The target is a RinA family phage transcriptional regulator from Ruminococcus.

Target sequence: MTAKEYLQNAYKIERRVKIIENKVKKLRSQLEYAGISYESAGASHGSCNGDKMSSTIERIAEYERRQQELALILIDKRLQIEQSIDAVADADQREVLERRYLFYQRWVGKFDKENGEYIMGITDYMNYSERTIYKIHGEALKHIIVPKECSEMQ

Starting minibinder sequence: NDDDDDDEFEVDIESMLRRIEFFMEELRDFLRDVDGDSEEERAAKAHARKVLRFLRKLRRAFREMLRNQ

Structure prediction before any mutation:
């Protein structure tokens, strides 16, 4: 496993948590709509909608257990990554890695037209050019020691 | 080159902060409630303090990001 692949592991888990979060949102929306449609009419006994609501509730609970499990793994993975970054001697190299792989910041700033806001990138936070940030990042990766347990992962 | 394999982070900073604060409170409760009389308890408390310190760092960073939006 390369240093970059190792450092990206926390974000991969974060993406999975987001996917589960979106699935839960959809299921809760379906549950809310079904509840409004049927409970206003007093139809609660032995209906197919009642079985569908019970199945949906079970599905939500399973996704939430998985989400909590991933959240705990994510904390441990982020802490491991942070400790690996702390071992890098150069302060600029540490900061680039932290901002990218722990704080999930963009390389370069972007204007968000929808909200009329500027979203800062690592170039803005550190006051370096894009080229300089990429050079620091490339050098920083050479100093990351990938744990043996992660090296045995695919 | 390979540095831009994912230019779009979809991070809900406010949701991240709520999750961080929830876990920080859980850890504070654990540290208060566990006496630390055994080796296992002492090790668990030491780990919880390390995680708590890390979560404070994350909270500070995400708060900074909110201020700069």
């Amino acid at each position: 496993m390369t240093a970059k692949e190792y450092l990206q592991n926390a974000y991969k888990i974060e993406r999975r948590v987001k996917i589960i979060e979106n699935k839960v949102k959809k299921l809760r929306s379906q549950l809310e709509y079904a509840g409004i449609s049927y409970e206003s009419a007093g139809a609660s006994h032995g209906s197919c909608n009642g079985d569908k609501m019970s199945s949906t509730i079970e599905r939500i609970a399973e996704y939430e257990r998985r989400q909590q499990e991933l959240a705990l793994i994510l904390i441990d993975k982020r802490l491991q990554i942070e400790q690996s970054i702390d071992a890098v001697a150069d302060a600029d190299q540490r900061e680039v890695l932290e901002r990218r792989y722990l704080f999930y910041q963009r390389w370069v700033g972007k204007f968000d037209k929808e909200n009329g806001e500027y979203i800062m990138g690592i170039t803005d936070y550190m006051n370096y050019s894009e080229r300089t940030i990429y050079k620091i990042h490339g050098e920083a990766l050479k100093h990351i020691i990938v744990p043996k347990e992660c090296s045995e992962m695919q | 080159n390979d540095d831009d394999d994912d230019d779009e982070f979809e991070v809900d900073i406010e949701s991240m902060l709520r999750r961080i604060e929830f876990f920080m409170e859980e850890l504070r409760d654990f540290l208060r409630d566990v006496d630390g009389d055994s080796e296992e308890e002492r090790a668990a408390k030491a780990h919880a303090r390390k995680v708590l310190r890390f979560l404070r760092k994350l909270r500070r960073a995400f708060r900074e990001m909110l201020r700069n939006q």

All structures and binding outcomes described here are computed, and none has been measured in an experiment.

## Step 1: Glu8, His47 and Ala61

The binder's Glu8 goes to Asn, His47 to Tyr and Ala61 to Ser, and predicted binding is greatly weakened relative to the incumbent, the starting design. Originally, loop residue Glu8 grazes target Tyr11. On helix 3, His47 brushes target Asp76 and Leu79, and Ala61 rests on target Phe103. The variant cannot be placed reliably on the target, and these modest contacts do not explain so large a loss.

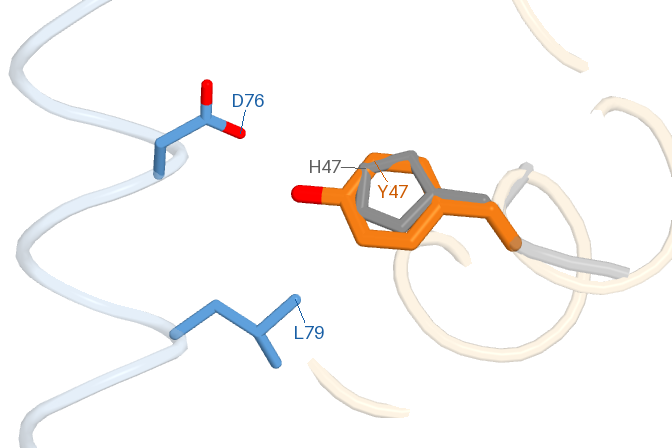
His47 to Tyr is overlaid on the earlier pose, with the old side chain gray, the new one orange and target Asp76 and Leu79 blue. These views use one predicted model apiece and draw its polar contacts as dashes; the text goes by what most predictions agree on, which may be fewer bonds.

## Step 2: His47 and Ala61

His47 to Tyr with Ala61 to Ser is predicted to destabilize the complex. Tyr47 lies against target Leu79, and Ser61 still meets target Phe103, so no lost packing accounts for the decline. The penalty is smaller than in step 1, suggesting that Asn8 adds to the harm in this combination.

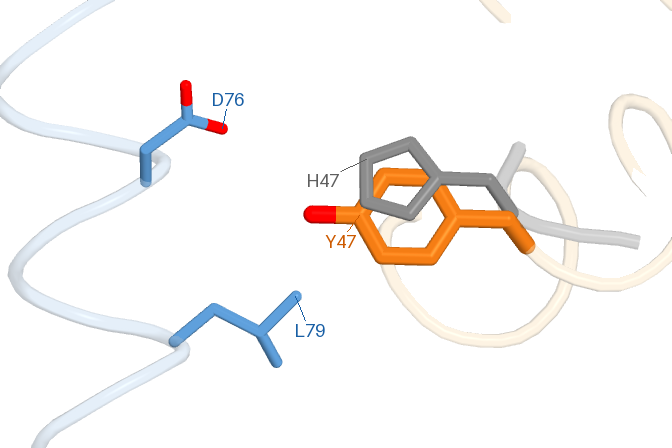
His47 to Tyr is shown beside target Asp76 and Leu79.

## Step 3: His47 and Glu64

His47 to Met with Glu64 to Tyr sharply weakens predicted affinity. In the incumbent, Glu64 on helix 3 forms a salt bridge with target Arg99 and leans on target Tyr125. Tyrosine cannot supply that charge, which may matter, but the variant has no dependable bound structure and neither edit is tested alone.

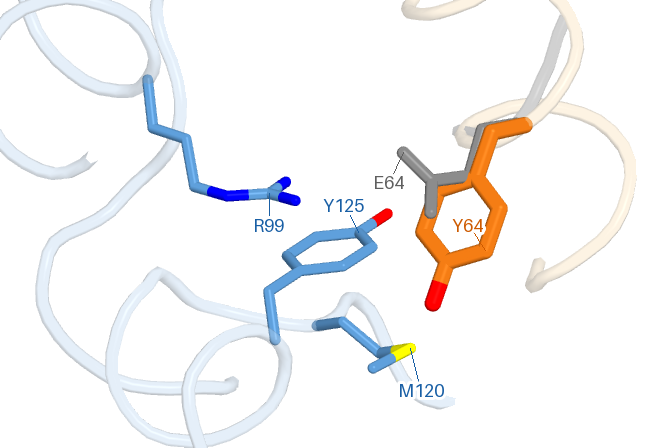
Glu64 to Tyr is overlaid on the earlier pose near target Arg99, Met120 and Tyr125.

## Step 4: Asp5 and Asn68

After Asp5 to Glu and Asn68 to Val, the computed affinity is about the same. Position 5, in helix 1, gives up a glancing contact with target Lys4, and position 68, at the end of helix 3, leaves target Met120. Elsewhere, binder Asp7 gains a backbone hydrogen bond to target Arg100, and binder Val11 meets target Tyr11. These changes may cancel, and the incumbent stays.

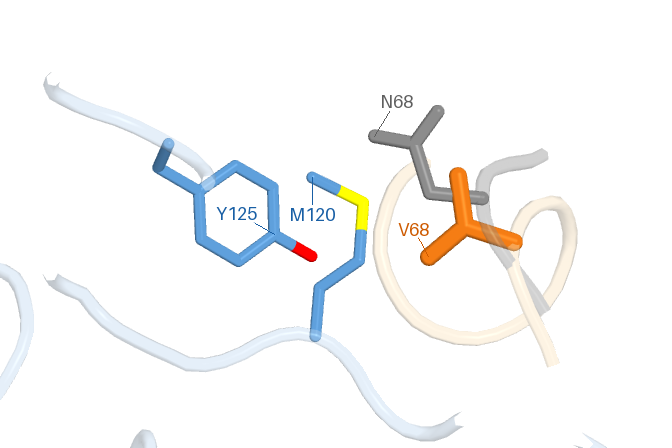
Asn68 to Val is shown with target Met120 and Tyr125.

## Step 5: Glu8, Glu10 and Ala61

With Glu8 to Asn, Glu10 to Pro and Ala61 to Ser in place, the binder is predicted to fall far short of the incumbent. Both loop glutamates only skim target Tyr11 beforehand, while Ala61 touches target Phe103. No convincing complex emerges afterward. Proline restricts the backbone and lacks an amide hydrogen, so it may disturb the loop, though the other edits could also be responsible.

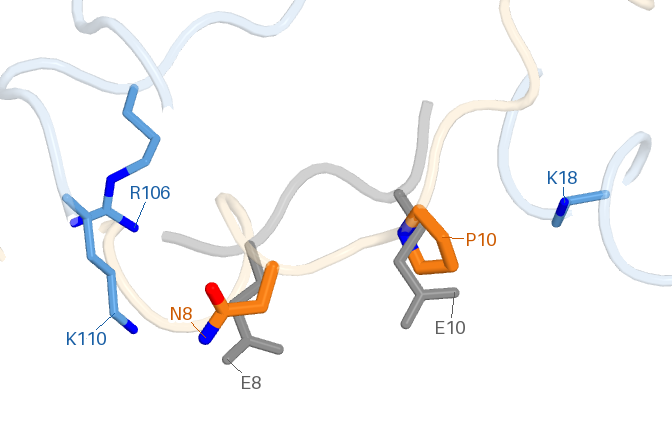
Glu8 to Asn and Glu10 to Pro are shown with target Lys18, Arg106 and Lys110.

## Step 6: Glu8, Phe54 and Met65

Given Glu8 to Asn, Phe54 to Leu and Met65 to Gln, the binder is expected to bind better. Asn8 makes a backbone hydrogen bond to target Tyr11. On helix 3, Gln65 keeps methionine's contact with target Gln105 and adds a hydrogen bond to it. Leu54 still covers target Arg78, Leu79 and Glu82 but no longer reaches Leu102.

The smaller leucine may let the helix settle, since binder Val51 and Lys57 now meet target Ile75 and Phe103, respectively. No single edit can take the credit, and all three pass into the new incumbent.

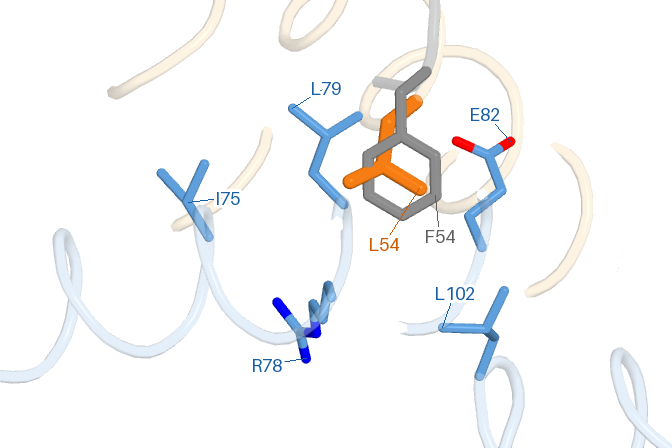
Phe54 to Leu is shown among target Ile75, Arg78, Leu79, Glu82 and Leu102.

## Step 7: Glu10 and Leu58

For Glu10 to Pro with Leu58 to Ile, the prediction is much weaker binding than the incumbent's. Beforehand, Glu10 has a backbone hydrogen bond to target Tyr11, and Leu58 on helix 3 nestles against target Arg78, Leu102 and Phe103. The variant's placement is uncertain. Proline may disrupt that bond, while isoleucine, branched near the backbone, may fit the patch less well.

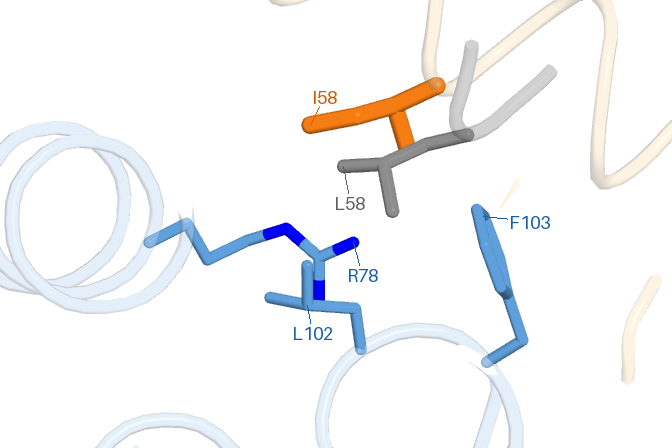
Leu58 to Ile is shown against target Arg78, Leu102 and Phe103.

## Step 8: Asp7 and Asp35

Asp7 to Gly with Asp35 to Pro leaves the modelled stability of the complex essentially unchanged. Both sit in loops, where Asp7 only brushes target Arg106 and Asp35 has no lasting partner. Neither replacement holds a target contact, so little seems to be at stake. The edits are not kept.

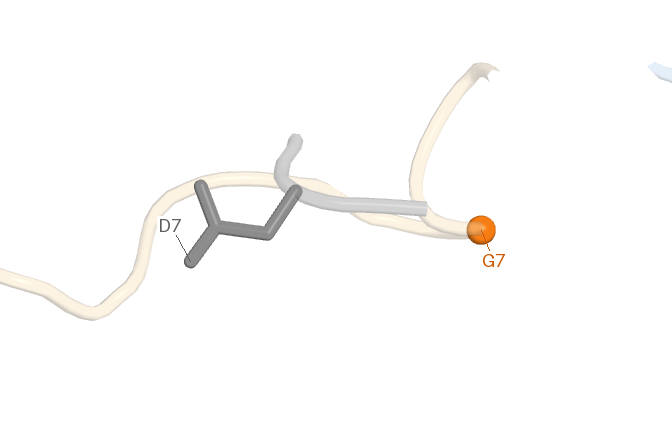
Asp7 to Gly is shown with the old binder overlaid on the new pose and no target residue close enough to draw.

## Step 9: Lys57 and Phe62

Lys57 to Asn with Phe62 to Ile severely weakens predicted affinity. On the incumbent's helix 3, Lys57 forms salt bridges with target Glu82 and Glu98, and Phe62 lies against target Phe103 and Tyr104. The variant finds no reliable binding position. Short, neutral asparagine cannot replace the salt bridges, and isoleucine offers no ring to the aromatic pair, so either loss is a plausible cause.

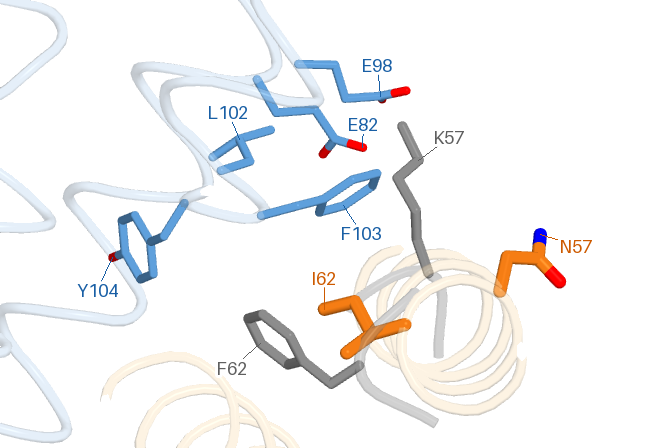
Lys57 to Asn and Phe62 to Ile are overlaid on the earlier pose near target Glu82, Glu98, Phe103 and Tyr104.

## Step 10: Ser15, His47 and Ala61

After Ser15 to Glu, His47 to Tyr and Ala61 to Ser, the computed affinity is far lower. Ser15, on helix 2, hydrogen bonds to target Glu21, so glutamate there could turn an attraction into a repulsion. No trustworthy structure is available to confirm this, and the other two edits are already unfavorable as a pair in step 2.

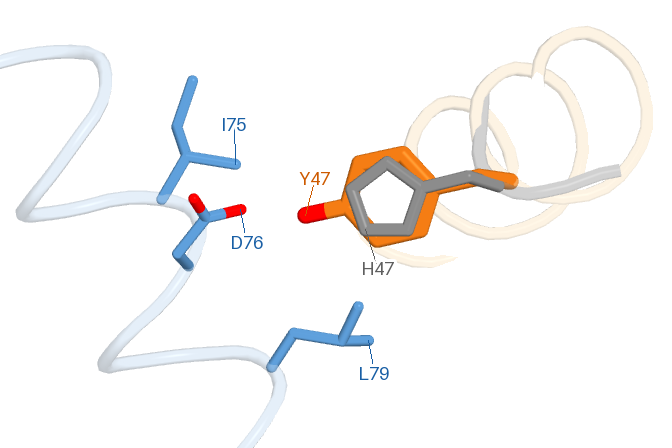
His47 to Tyr is overlaid on the earlier pose beside target Ile75, Asp76 and Leu79.

## Step 11: Asn8, Phe9 and Ser15

With Asn8 to Tyr, Phe9 to Ile and Ser15 to Tyr in place, the binder is predicted to underperform the incumbent. Position 8 trades its bond to target Tyr11 for packing against target Gln105 and Arg106. Phe9 spans target Tyr11, Arg100 and Tyr104, whereas Ile9 contacts target Tyr11 and Arg15. Tyr15 lacks serine's hydrogen bond to target Glu21.

Binder Glu10, Val11 and Asp12 also lose contacts, suggesting a loop rearrangement that new salt bridges elsewhere do not repay.

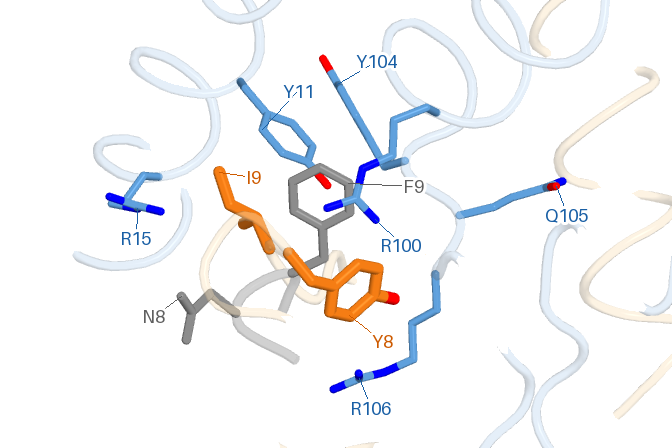
Phe9 to Ile and Asn8 to Tyr are shown with target Tyr11, Arg15, Arg100, Tyr104, Gln105 and Arg106.

## Step 12: Met16 and Leu54

Given Met16 to Leu and Leu54 to Phe, the binder is expected to bind much worse. Leu16, on helix 2, touches target Glu14 and Tyr104 just as methionine does. Phe54 regains target Leu102, but binder Val51 loses target Ile75. Together with step 6, this suggests that the larger ring seats helix 3 less well, although an effect of Leu16 cannot be excluded.

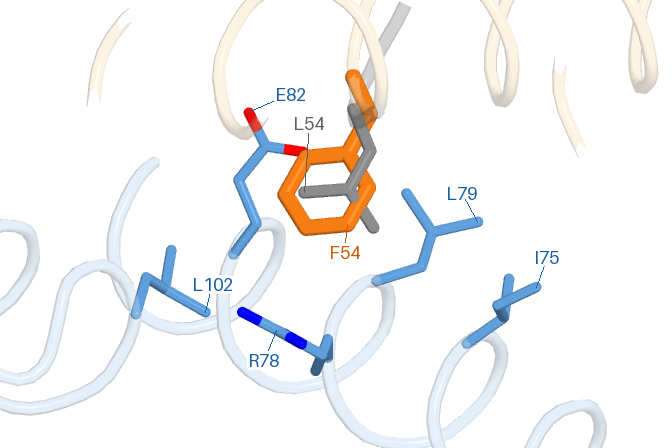
Leu54 to Phe is shown among target Ile75, Arg78, Leu79, Glu82 and Leu102.

## Step 13: Met16 and Val51

For Met16 to Glu with Val51 to Ala, predicted binding is improved relative to the incumbent. Glu16 gives up target Tyr104 and forms a salt bridge with target Arg78, while staying against the like-charged target Glu14. On helix 3, Ala51 only grazes target Ile75 and Leu79, so valine's firmer contact with Ile75 appears dispensable.

The new ion pair may outweigh both the repulsion and the lost packing, perhaps helped by new contacts from binder Asp7 and Asn8 to target Arg100 and Arg106. Both edits are carried forward.

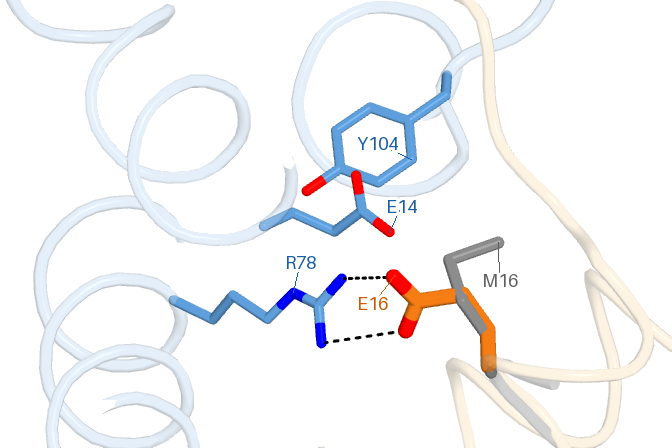
Met16 to Glu is shown with target Glu14, Arg78 and Tyr104.

## Step 14: Ile13 and Ala61

Ile13 to Leu with Ala61 to Ser is predicted to leave the complex about as stable as before. Position 13, on helix 2, has no persistent target contact in either form, and Ser61 keeps target Phe103. Binder Gln65 shifts its hydrogen bond from target Gln105 to the backbone of Phe103, and binder Arg53 loses its salt bridge to target Glu82. Tolerance of serine here hints that Tyr47 is the liability in step 2, though the backgrounds differ. The incumbent stays.

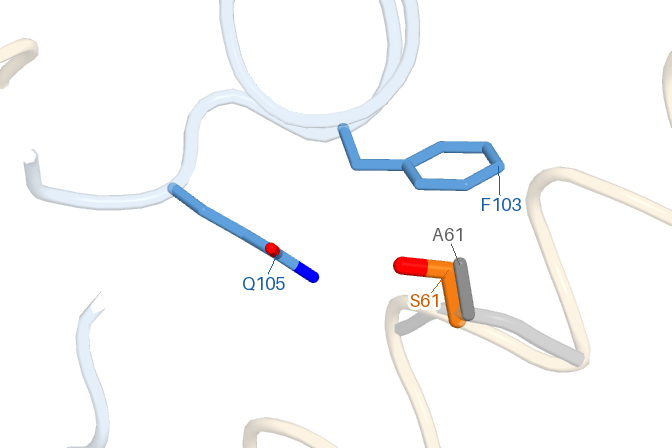
Ala61 to Ser is shown beside target Phe103 and Gln105.

## Step 15: Asn8, Phe9 and Phe62

Combining Asn8 to His, Phe9 to Leu and Phe62 to Asn greatly weakens modelled affinity. His8 keeps target Arg106 but lacks asparagine's hydrogen bond to target Arg100. Leu9 loses target Arg100 and Tyr101 while picking up Glu14, and Asn62 lets go of target Phe103 and Tyr104. The binder shifts, plausibly because two rings that anchor it around target Tyr104 disappear together.

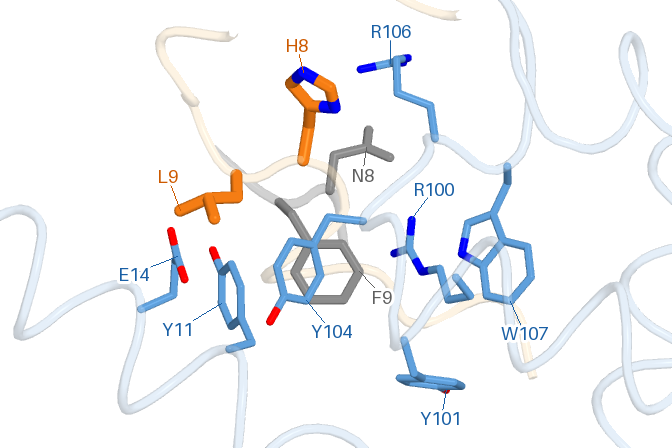
Phe9 to Leu and Asn8 to His are shown with target Tyr11, Glu14, Arg100, Tyr101, Tyr104 and Arg106.

## Step 16: Arg53 and Ala61

After Arg53 to His and Ala61 to Trp, the predicted affinity is far lower. On helix 3, His53 loses arginine's salt bridge to target Glu82. Trp61 reaches beyond target Phe103 to Arg99, Gln105 and Tyr125, yet binder Asp7, Asn8 and Val11 all lose contacts. The bulky indole may pry the binder out of position, although its effect cannot be separated from the lost charge.

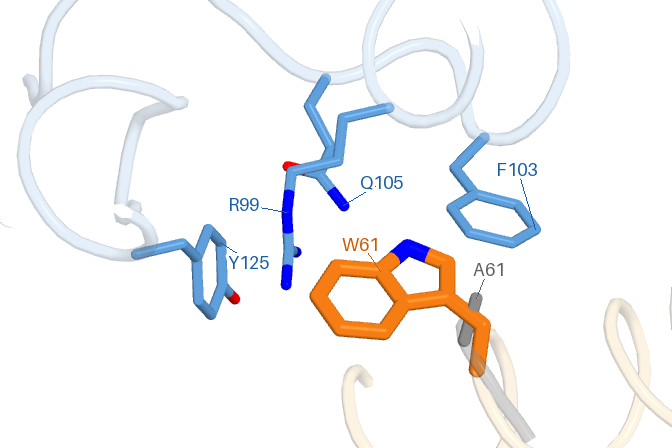
Ala61 to Trp is shown among target Arg99, Phe103, Gln105 and Tyr125.

## Step 17: Phe9, Phe23 and Arg53

With Phe9 to Met, Phe23 to Gln and Arg53 to Tyr in place, the binder is predicted to trail the incumbent. Met9 preserves most of the ring's contacts but misses target Tyr101. On helix 2, Phe23 covers target Ala71, Leu72 and Ile75, while polar Gln23 retains only Ile75. Tyr53 forfeits the salt bridge to target Glu82. Each loss could contribute.

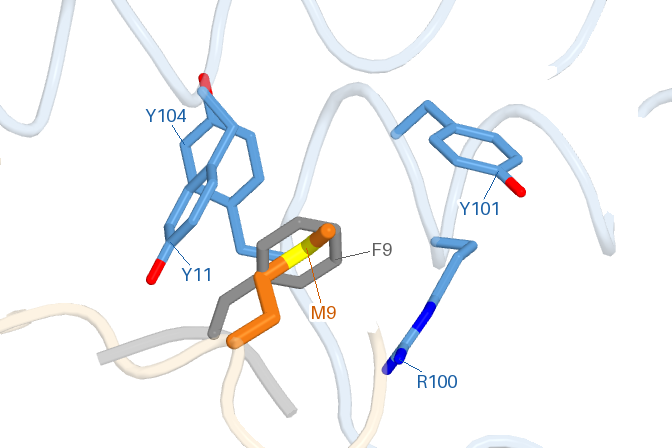
Phe9 to Met is shown with target Tyr11, Arg100, Tyr101 and Tyr104.

## The resulting design

The best design by prediction is the incumbent from step 13. It differs from the start by Glu8 to Asn, Met16 to Glu, Val51 to Ala, Phe54 to Leu and Met65 to Gln.

Final sequence: NDDDDDDNFEVDIESELRRIEFFMEELRDFLRDVDGDSEEERAAKAHARKALRLLRKLRRAFREQLRNQ

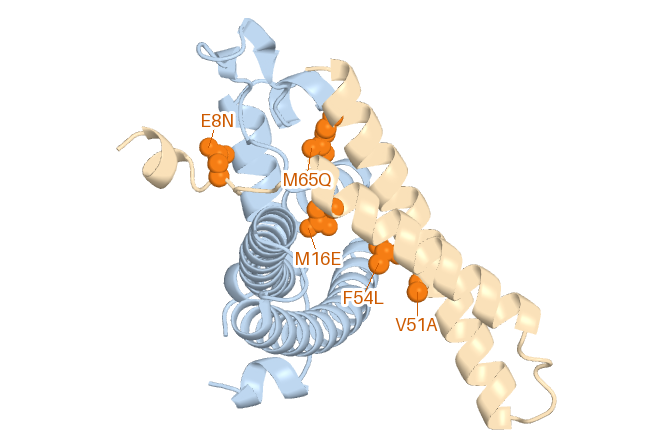
The whole final complex is shown with the target pale blue, the binder pale orange and the side chains that differ from the start as orange spheres.

## What the target wants from a binder

The predictions favor a hydrophobic core of contacts, though every preference is inferred from grouped edits. Phenylalanines at binder positions 9 and 62 together engage target Tyr11, Tyr101, Phe103 and Tyr104, and another at 23 covers target Ala71, Leu72 and Ile75. Leucines at binder positions 54 and 58 suit the surface around target Arg78, and a small residue at 61 suits target Phe103.

Around this core, they favor complementary polar groups: binder Glu16 for target Arg78, binder Arg53 and Lys57 for the acidic patch of target Glu82 and Glu98, and hydrogen-bonding side chains at binder positions 8, 15 and 65.

They disfavor designs with proline at binder position 10, tyrosine at 47, large rings at 54 or 61, or replacements for the anchoring phenylalanines and salt-bridging residues. A side chain that touches more of the target does not guarantee better predicted binding, particularly when contacts elsewhere give way.